# Swapping side chains on a minibinder for VapC

The target is the bacterial ribonuclease VapC.

Target sequence: MPKTLLDTDILSEYLKGHDRNVIRRAADYARRHGVFTFTSVTVHEIAYGLELKDAPAQLQKALLWLNQNEEITPTAADYLQAATIKATARKQGSIVELPDCLIAAVAIRLGLPLATGNTEDFQAIQRTAVALHIENWRNP

Starting minibinder: DEEEERRQRVLELLLELELDADDDEEPLYFLLPPRQARFMDRFLERKGVDATVELVDEDDGLSDYRRTLPDGKVIKVVVDRRAQ

Modelled complex:
């Protein structure tokens, strides 16, 4: 099982513990790699969701746990590639939002497969980019 | 070693936050290797927390435990039996 970038959907699902397939994949991954890898975009989205719910204690717990893992900060180059991905997808008839485009750009730059349960948006991104590999951790 | 002690200290902090959390906040879910799970149990015992432990599910080397505290709070733990 190679080093893998986790998208927001998978990491959020891991923290909730509801999807057995996600938990099984996460356990196998953690046993091999020791820590999860995700972007600052994902940390932002998790923090935003908890702020929106007025859940400060949950936010503190989530940030403490996230800090035990590997966080990748998007570069200026990642933002420019995300713009190309987003524009290309739009011209192809798909609307993809900046967070997913940034996560995809980071995965491509680092040569990492992307773990996601939201395959539709990343398949639209895949059609614009040549090197994005997707693994659906919600599948058995 | 220093890494294991650090993981244990972080687990202690997370458990203290969980024990102090209001009932209406979503509890944290814990995926732990067996050594960390045993550490969790010793920590709760030292704190005098009389938890009822229930094995809810077991497959693929994962054991799902539910720990119910005296105030009704639930701590969910999955132990990966194939880990250290």
């Amino acid at each position: 099982m190679p080093k893998t970038l986790l998208d927001t959907d998978i990491l959020s699902e891991y923290l909730k513990g509801h999807d057995r397939n996600v938990i099984r994949r996460a356990a196998d991954y953690a046993r091999r790699h020791g820590v999860f890898t995700f972007t600052s975009v994902t940390v932002h989205e998790i923090a935003y969701g908890l702020e929106l719910k007025d859940a400060p204690a949950q936010l503190q717990k989530a940030l403490l746990w996230l800090n035990q893992n590997e966080e990748i900060t998007p570069t200026a180059a990642d933002y420019l590639q995300a713009a190309t991905i987003k524009a290309t997808a739009r011209k192809q008839g798909s609307i993809v939002e900046l967070p997913d485009c940034l996560i995809a750009a980071v995965a491509i730059r680092l040569g990492l497969p992307l773990a996601t349960g939201n395959t539709e948006d990343f398949q639209a991104i895949q059609r614009t980019a040549v090197a994005l590999h997707i693994e659906n951790w919600r599948n058995p | 070693d220093e890494e294991e002690e650090r993981r244990q200290r972080v687990l202690e902090l997370l458990l203290e936050l969980e024990l102090d959390a209001d009932d209406d906040e979503e509890p944290l879910y814990f995926l732990l290797p067996p050594r960390q799970a045993r550490f969790m149990d010793r920590f709760l015992e030292r704190k005098g927390v009389d938890a009822t432990v229930e094995l809810v599910d077991e497959d693929d080397g994962l054991s799902d435990y539910r720990r119910t505290l005296p105030d009704g709070k639930v701590i969910k733990v999955v132990v990966d039996r194939r880990a250290q």

All structures and binding effects here are inferred by computation, not observed.

## D57G+E58F

On the binder's second strand, Asp57 grazes target Arg20 and Glu58 has no stable contact. Does D57G+E58F bind more or less avidly than the incumbent, initially the starting design?

About equally, by prediction, so the incumbent stays. Gly57 makes no lasting contact, Phe58 only brushes Arg20, and binder Asp59 loses its salt bridge to that arginine. These contacts seem to matter little here.

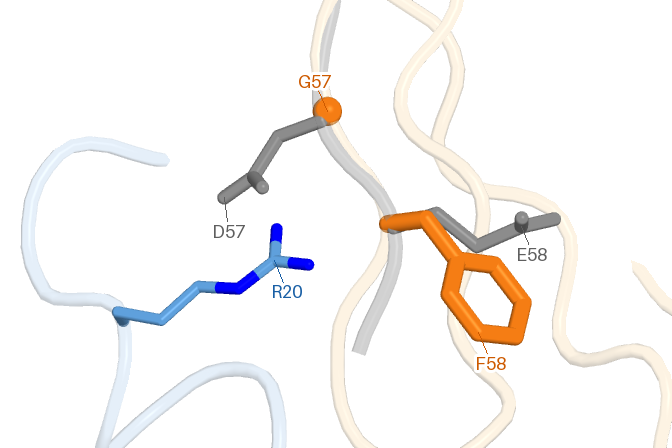
D57G+E58F near target Arg20, with old side chains gray, new ones orange and target residues blue. Only one of the repeated predictions is pictured each time, with dashes for its possible hydrogen bonds; a bond that most other predictions lack is treated as absent in the text.

## L17F+E26I

Leu17, in the binder's first helix, rests against target Gln60 and Lys61, while loop residue Glu26 hydrogen-bonds through its backbone to target Gln58. Would L17F+E26I disrupt binding?

Yes, predicted binding weakens. Ile26 keeps the backbone bond, and Phe17 additionally reaches target Leu64, so the contacts leave the decline unexplained.

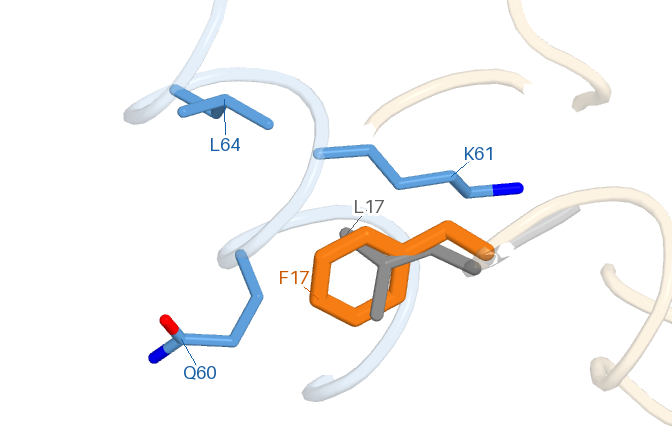
L17F with target Gln60, Lys61 and Leu64.

## L13W+A83S

The binder's helical Leu13 lies against target Leu64, and Ala83, in its tail, against target Arg31. What happens to binding with L13W+A83S?

It is predicted to decrease. Trp13 still meets Leu64, but Ser83 scarcely reaches Arg31, and binder Asp59 loses its bridge to target Arg20. Tryptophan's bulk apparently buys nothing, though either swap could be responsible.

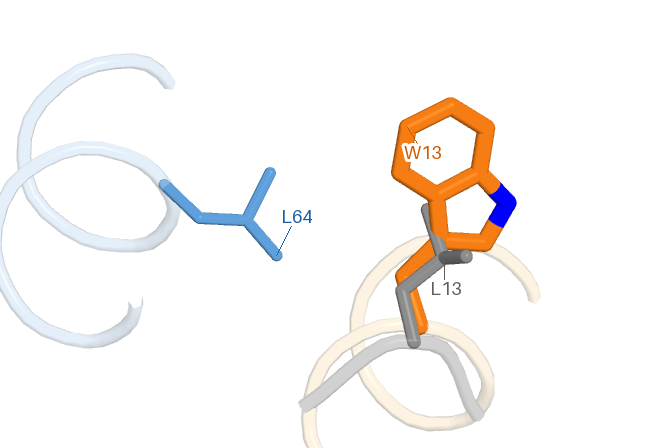
L13W with target Leu64.

## L13W+L17Q

Binder Leu13 touches target Leu64, and Leu17, one turn along, touches target Gln60 and Lys61. Does L13W+L17Q bind more or less avidly than the incumbent?

Less avidly, in the model. Trp13 retains Leu64, Gln17 retains only Lys61, and binder Arg6 loses its hydrogen bond to target Gln68. Both designs containing Trp13 fall behind, casting suspicion on it without isolating it.

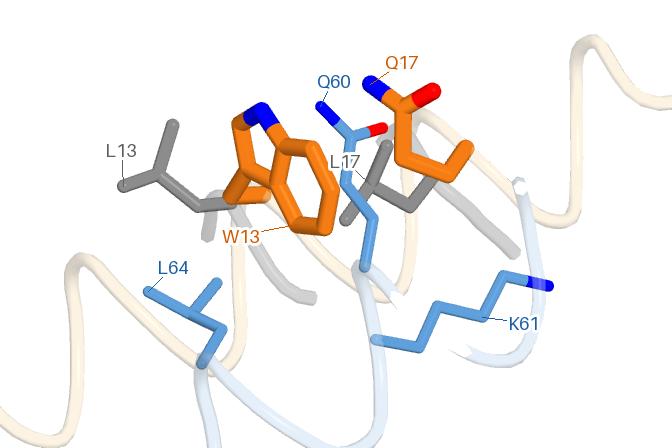
L13W+L17Q with target Gln60, Lys61 and Leu64.

## L17W+A21K

Binder Leu17 leans on target Gln60 and Lys61; Ala21, in the following loop, has no regular partner. Would L17W+A21K disrupt binding?

Yes, computed binding drops. Trp17 meets target Leu15, Gln58, Lys61 and Ala62 and hydrogen-bonds to Gln58, while Lys21 skims Gln58. But the binder shifts, and its Leu14 leaves target Lys61 and Leu64. The large ring may win its contacts by displacing the helix.

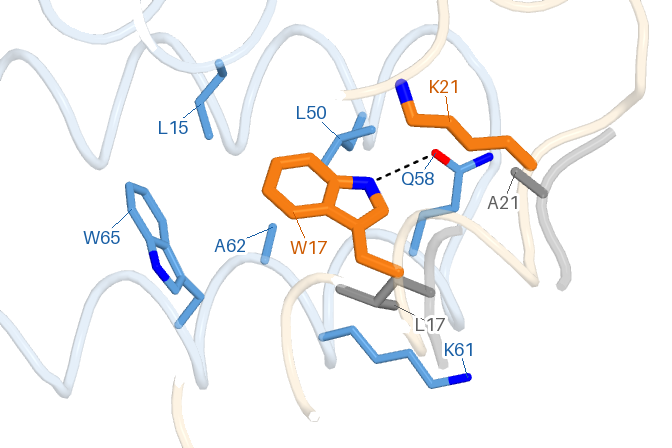
L17W+A21K, with the old binder overlaid on the new pose, near target Leu15, Gln58, Lys61 and Ala62.

## L14V+D64N

The binder's helical Leu14 sits against target Lys61 and Leu64, and Asp64, on its third strand, salt-bridges target Arg20. What does L14V+D64N do to binding?

Predicted binding stays put, as does the incumbent. Val14 keeps both partners, but Asn64 has none, and binder Asp59 and Asp60 lose their bridges to target Arg20 and Arg24. Such charge pairs may be worth little when water competes for them.

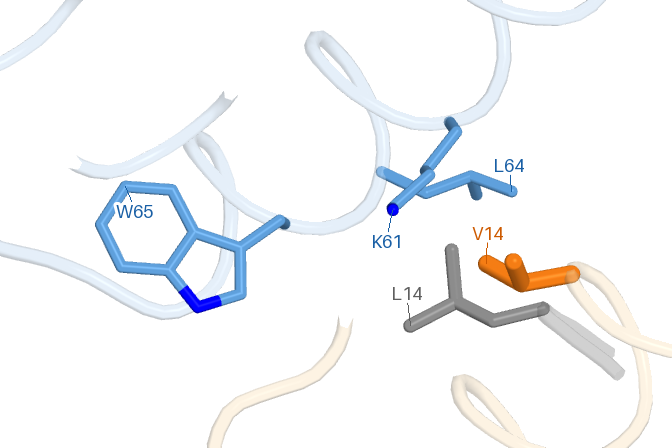
L14V with target Lys61, Leu64 and Trp65.

## E26M+L31Y

Binder Glu26 makes a backbone hydrogen bond to target Gln58, and Leu31, on the first strand, nestles against target Tyr14, Ala26 and Ala27. Does E26M+L31Y bind more or less avidly?

Far less avidly, by prediction. No reliable pose emerges, so new contacts cannot be read. Tyrosine might be too large for leucine's niche, but Met26 cannot be cleared.

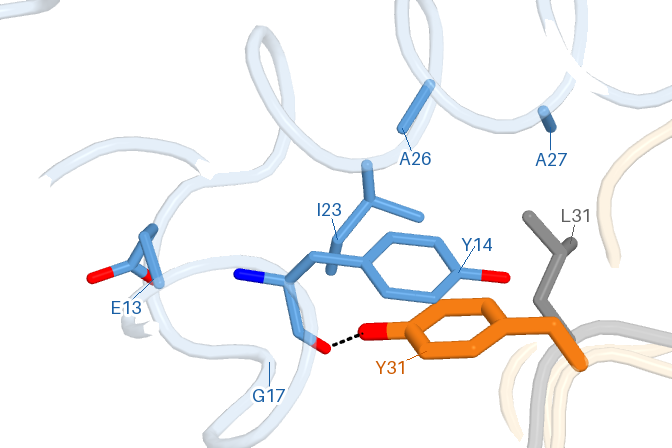
L31Y with target Tyr14, Ile23, Ala26 and Ala27.

## E18R+E25Q

The binder's helical Glu18 salt-bridges target Lys61. Its loop residue Glu25 touches target Ala57 and Gln58, hydrogen-bonding to the latter's backbone. Would E18R+E25Q disrupt binding?

No, modelled binding looks undisturbed, and the incumbent stands. Neither new residue holds a contact, but binder Tyr29 gains a backbone hydrogen bond to Lys61, which may compensate.

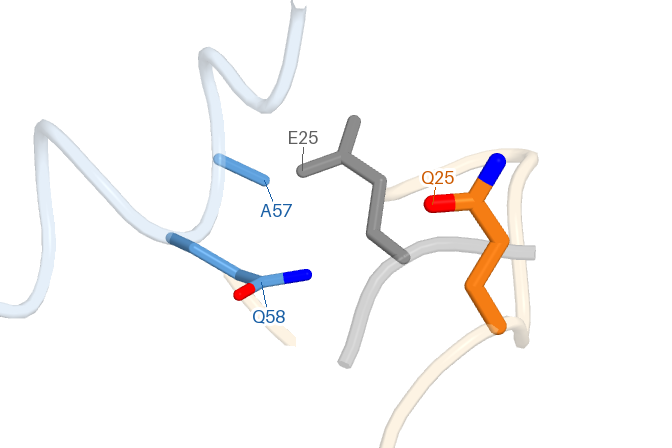
E25Q with target Ala57 and Gln58.

## L13Q+D64Y

Binder Leu13 contacts target Leu64, and binder Asp64 pairs with target Arg20. Suppose we introduce L13Q+D64Y: what happens to binding?

Predicted binding increases, and this design becomes the incumbent. Gln13 still touches Leu64, while Tyr64 lies against target Arg20 and Ile23. Binder Asp59 and Asp60 lose their salt bridges too. A ring covering arginine's stem and an isoleucine plausibly outweighs those charge pairs, although Gln13 may contribute.

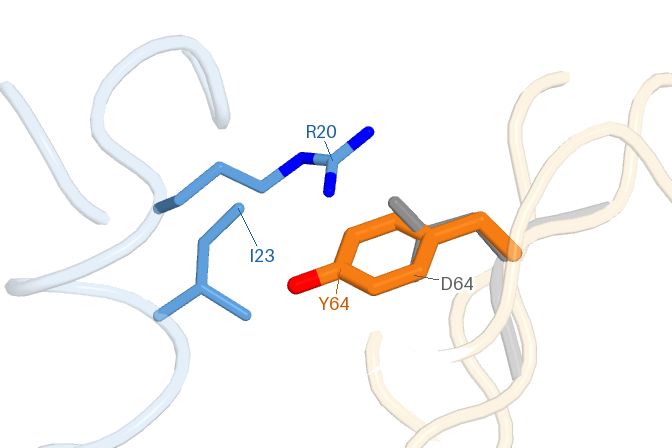
D64Y with target Arg20 and Ile23.

## L14E+R82F

Binder Leu14 rests on target Lys61 and Leu64. In the tail, Arg82 salt-bridges target Asp28 and lies against the like-charged target Arg31. Does L14E+R82F bind more or less avidly than the incumbent?

Less avidly, the prediction says. Glu14 keeps both neighbors, Phe82 keeps only Arg31, and binder Gln13 loses target Leu64. Placing a charge against leucine is probably costly, and the missing Asp28 bridge may add to that.

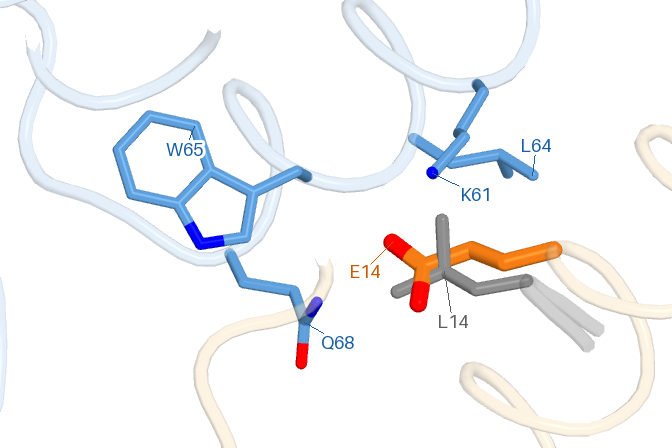
L14E with target Lys61, Leu64, Trp65 and Gln68.

## L17A+E18D

Binder Leu17 touches target Gln60 and Lys61, and neighboring Glu18 salt-bridges that lysine. Would L17A+E18D disrupt binding?

No, it enhances predicted binding and becomes the incumbent. Ala17 touches only Lys61; Asp18 keeps the bridge, presses against Lys61 and hydrogen-bonds to target Gln58. Binder Leu14 gains target Trp65, and binder Leu28 gains target Leu15 and a backbone bond to Gln58. Together, the shorter side chains seem to let the helix and loop settle closer.

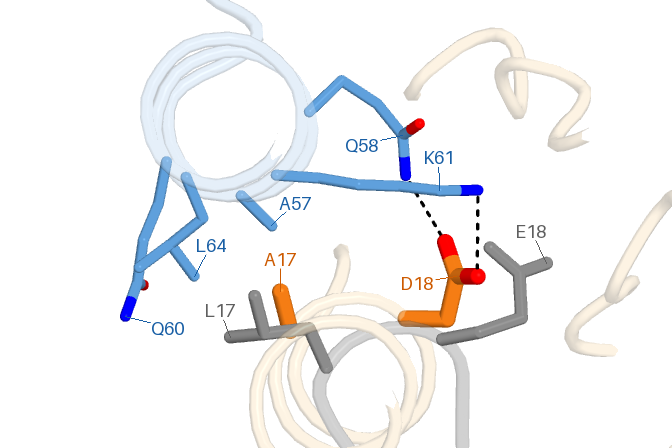
L17A+E18D with target Gln58, Gln60 and Lys61.

## V10Q+L14Y

Along the binder's first helix, Val10 meets target Gln68, and Leu14 meets target Lys61, Leu64 and Trp65. What happens to binding with V10Q+L14Y?

It falls sharply in the prediction. Gln10 keeps Gln68, but Tyr14 holds only Lys61, and binder Asp18 and Leu28 lose their hydrogen bonds to target Gln58. The rigid ring probably fits poorly and unseats its neighbors, though Gln10 may share the cost.

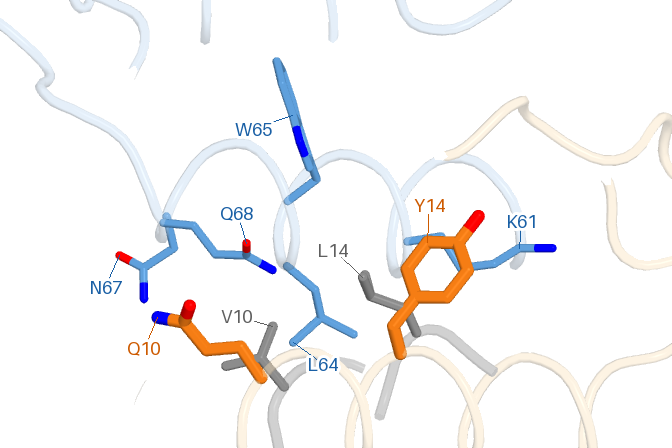
V10Q+L14Y with target Lys61, Leu64, Trp65 and Gln68.

## Q13N+R82Y

Binder Gln13 touches target Leu64, and binder Arg82 lies along target Arg31. Does Q13N+R82Y bind more or less avidly than the incumbent?

Less avidly, as computed. Asn13 hardly reaches Leu64, Tyr82 stays on Arg31, and binder Asp18 loses its bond to target Gln58. Asparagine may be too short; equally, both designs with a ring at 82 fall behind.

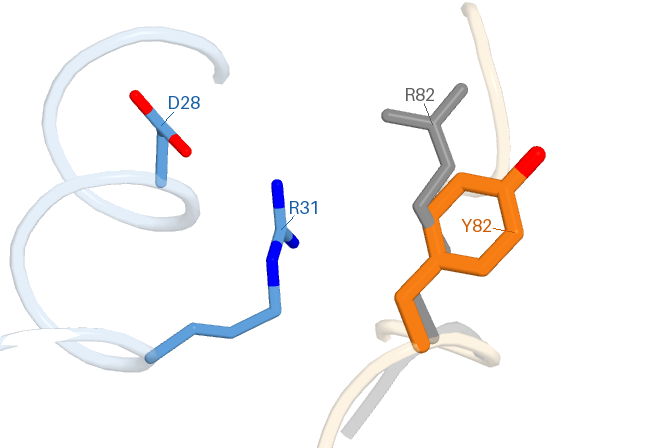
R82Y with target Asp28 and Arg31.

## L14M+Y29V

Binder Leu14 contacts target Lys61, Leu64 and Trp65. Loop residue Tyr29 touches target Lys16 and Gly17 and shares a backbone-to-backbone hydrogen bond with target Leu15. Would L14M+Y29V disrupt binding?

No, predicted binding improves, giving a new incumbent. Met14 keeps those partners, Val29 keeps Gly17 and the backbone bond, and binder Val10 gains Leu64. Flexible methionine may fit the hydrophobic patch better, while the ring at 29 appears dispensable. Either swap could explain the gain.

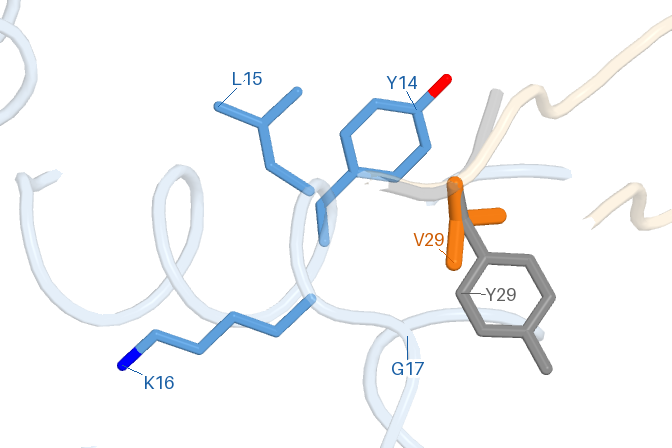
Y29V with target Tyr14, Leu15, Lys16 and Gly17.

## M14W+E25S

Binder Met14 lies against target Lys61, Leu64 and Trp65. Binder Glu25 touches target Ala55, Ala57 and Gln58, hydrogen-bonding to the backbone of the last two. What does M14W+E25S do to binding?

Modelled binding decreases. Trp14 keeps only Lys61, and Ser25 only Ala55. Like tyrosine, tryptophan seems unable to settle onto Leu64 and Trp65, and serine is probably too short for glutamate's hydrogen bonds.

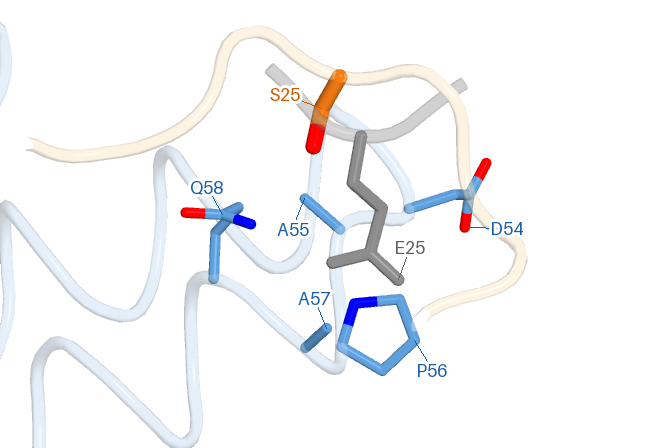
E25S with target Ala55, Ala57 and Gln58.

## Y64W+A83S

Binder Tyr64 covers target Arg20 and Ile23, and binder Ala83 touches target Arg31. Does Y64W+A83S bind more or less avidly than the incumbent?

Less avidly, by prediction. Trp64 keeps both partners, Ser83 slips almost clear of Arg31, and binder Glu25 loses its bonds to the target backbone. The larger ring may nudge the binder, but Ser83 also appears in an earlier losing design.

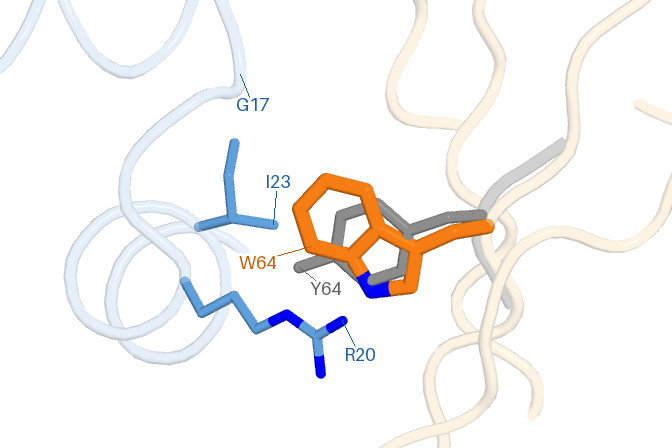
Y64W with target Gly17, Arg20 and Ile23.

## D57N+D80A

Binder Asp57 now salt-bridges target Arg20, while Asp80, on the fourth strand, touches and salt-bridges target Arg31. Would D57N+D80A disrupt binding?

Yes, binding is expected to suffer. Both bridges vanish: Asn57 just grazes Arg20, and Ala80 just grazes target Ala27. Since removing Asp57 was tolerated earlier, Asp80 is the likelier loss, though that comparison involves a different incumbent.

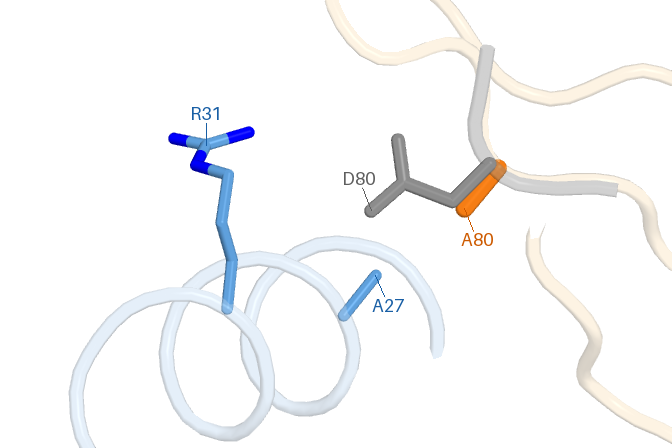
D80A with target Ala27 and Arg31.

## R67Y+R82D

Arg67, on the binder's third strand, has no consistent target contact. Binder Arg82 bridges target Asp28 and lies against target Arg31. What happens to binding with R67Y+R82D?

Predicted binding holds level, so the incumbent stays. Tyr67 finds no partner, and Asp82 touches Arg31 without a salt bridge. Relief from repulsion by Arg31 may offset losing Asp28.

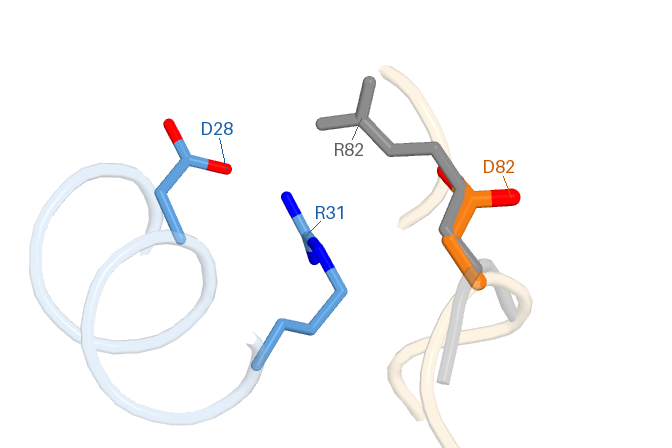
R82D with target Asp28 and Arg31.

## L28F+Y64M

The binder's loop residue Leu28 sits among target Leu15, Gln58, Lys61 and Ala62, its backbone hydrogen-bonded to Gln58 and Lys61. Binder Tyr64 covers target Arg20 and Ile23. Does L28F+Y64M bind more or less avidly?

Less avidly, in the model. Phe28 keeps everything and adds target Leu50, but Met64 only brushes Ile23, and binder Asp60 lets go of target Arg24. Losing tyrosine's flat face is the likelier cause, though Phe28 could crowd its pocket.

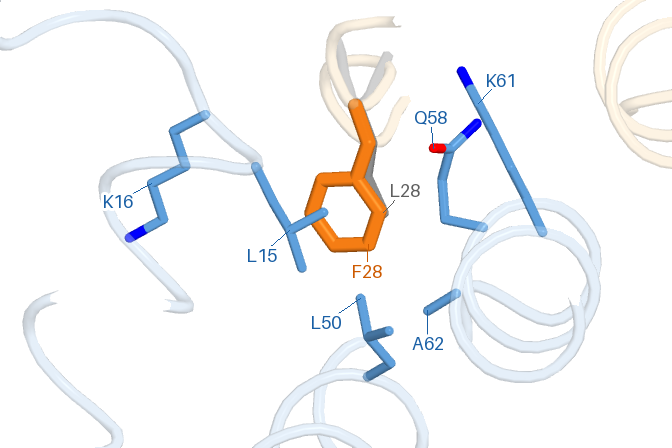
L28F with target Leu15, Leu50, Gln58, Lys61 and Ala62.

## The final design

The best design carries L13Q+L14M+L17A+E18D+Y29V+D64Y. It is predicted to bind far better than the start, with a confidently modelled interface.

Final sequence: DEEEERRQRVLEQMLEADLDADDDEEPLVFLLPPRQARFMDRFLERKGVDATVELVDEDDGLSYYRRTLPDGKVIKVVVDRRAQ

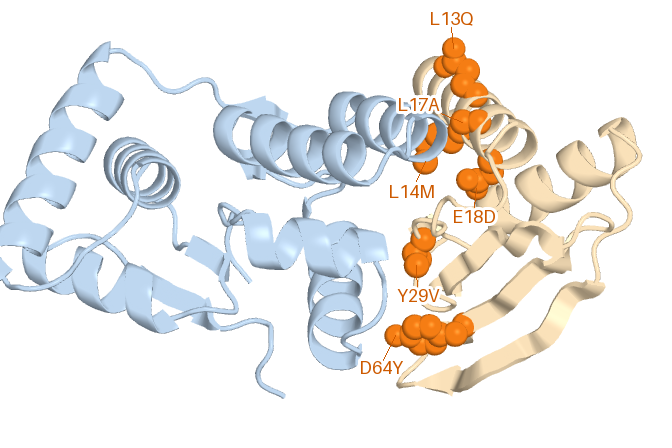
The final complex, target pale blue and binder pale orange, with side chains that differ from the start as orange spheres.

## What VapC wants from a binder

These preferences are inferred from paired swaps. Against the target helix bearing Lys61, Leu64 and Trp65, the predictions favor a nonaromatic hydrophobic residue such as methionine at binder position 14, flanked by Val10 and Gln13. They also favor small Ala17 together with Asp18, which engages target Gln58 and Lys61.

In the binder's loop, the favored design has Glu25 bonding to the target backbone, Leu28 tucked between target Leu15 and Lys61, and Val29 pairing its backbone with Leu15. On the strands, the predictions favor Leu31 against target Tyr14 and Ala27, Tyr64 over target Arg20 and Ile23, and an acid at 80 facing target Arg31. Binder acids at 57, 59 and 60 meet target Arg20 and Arg24, but their bridges appear more expendable.

The predictions discourage rings at binder positions 13, 14, 17 and 82, glutamate at 14 and serine at 83, and the largest setbacks accompany tyrosine at 14 or 31. Close fit appears to matter more than added bulk.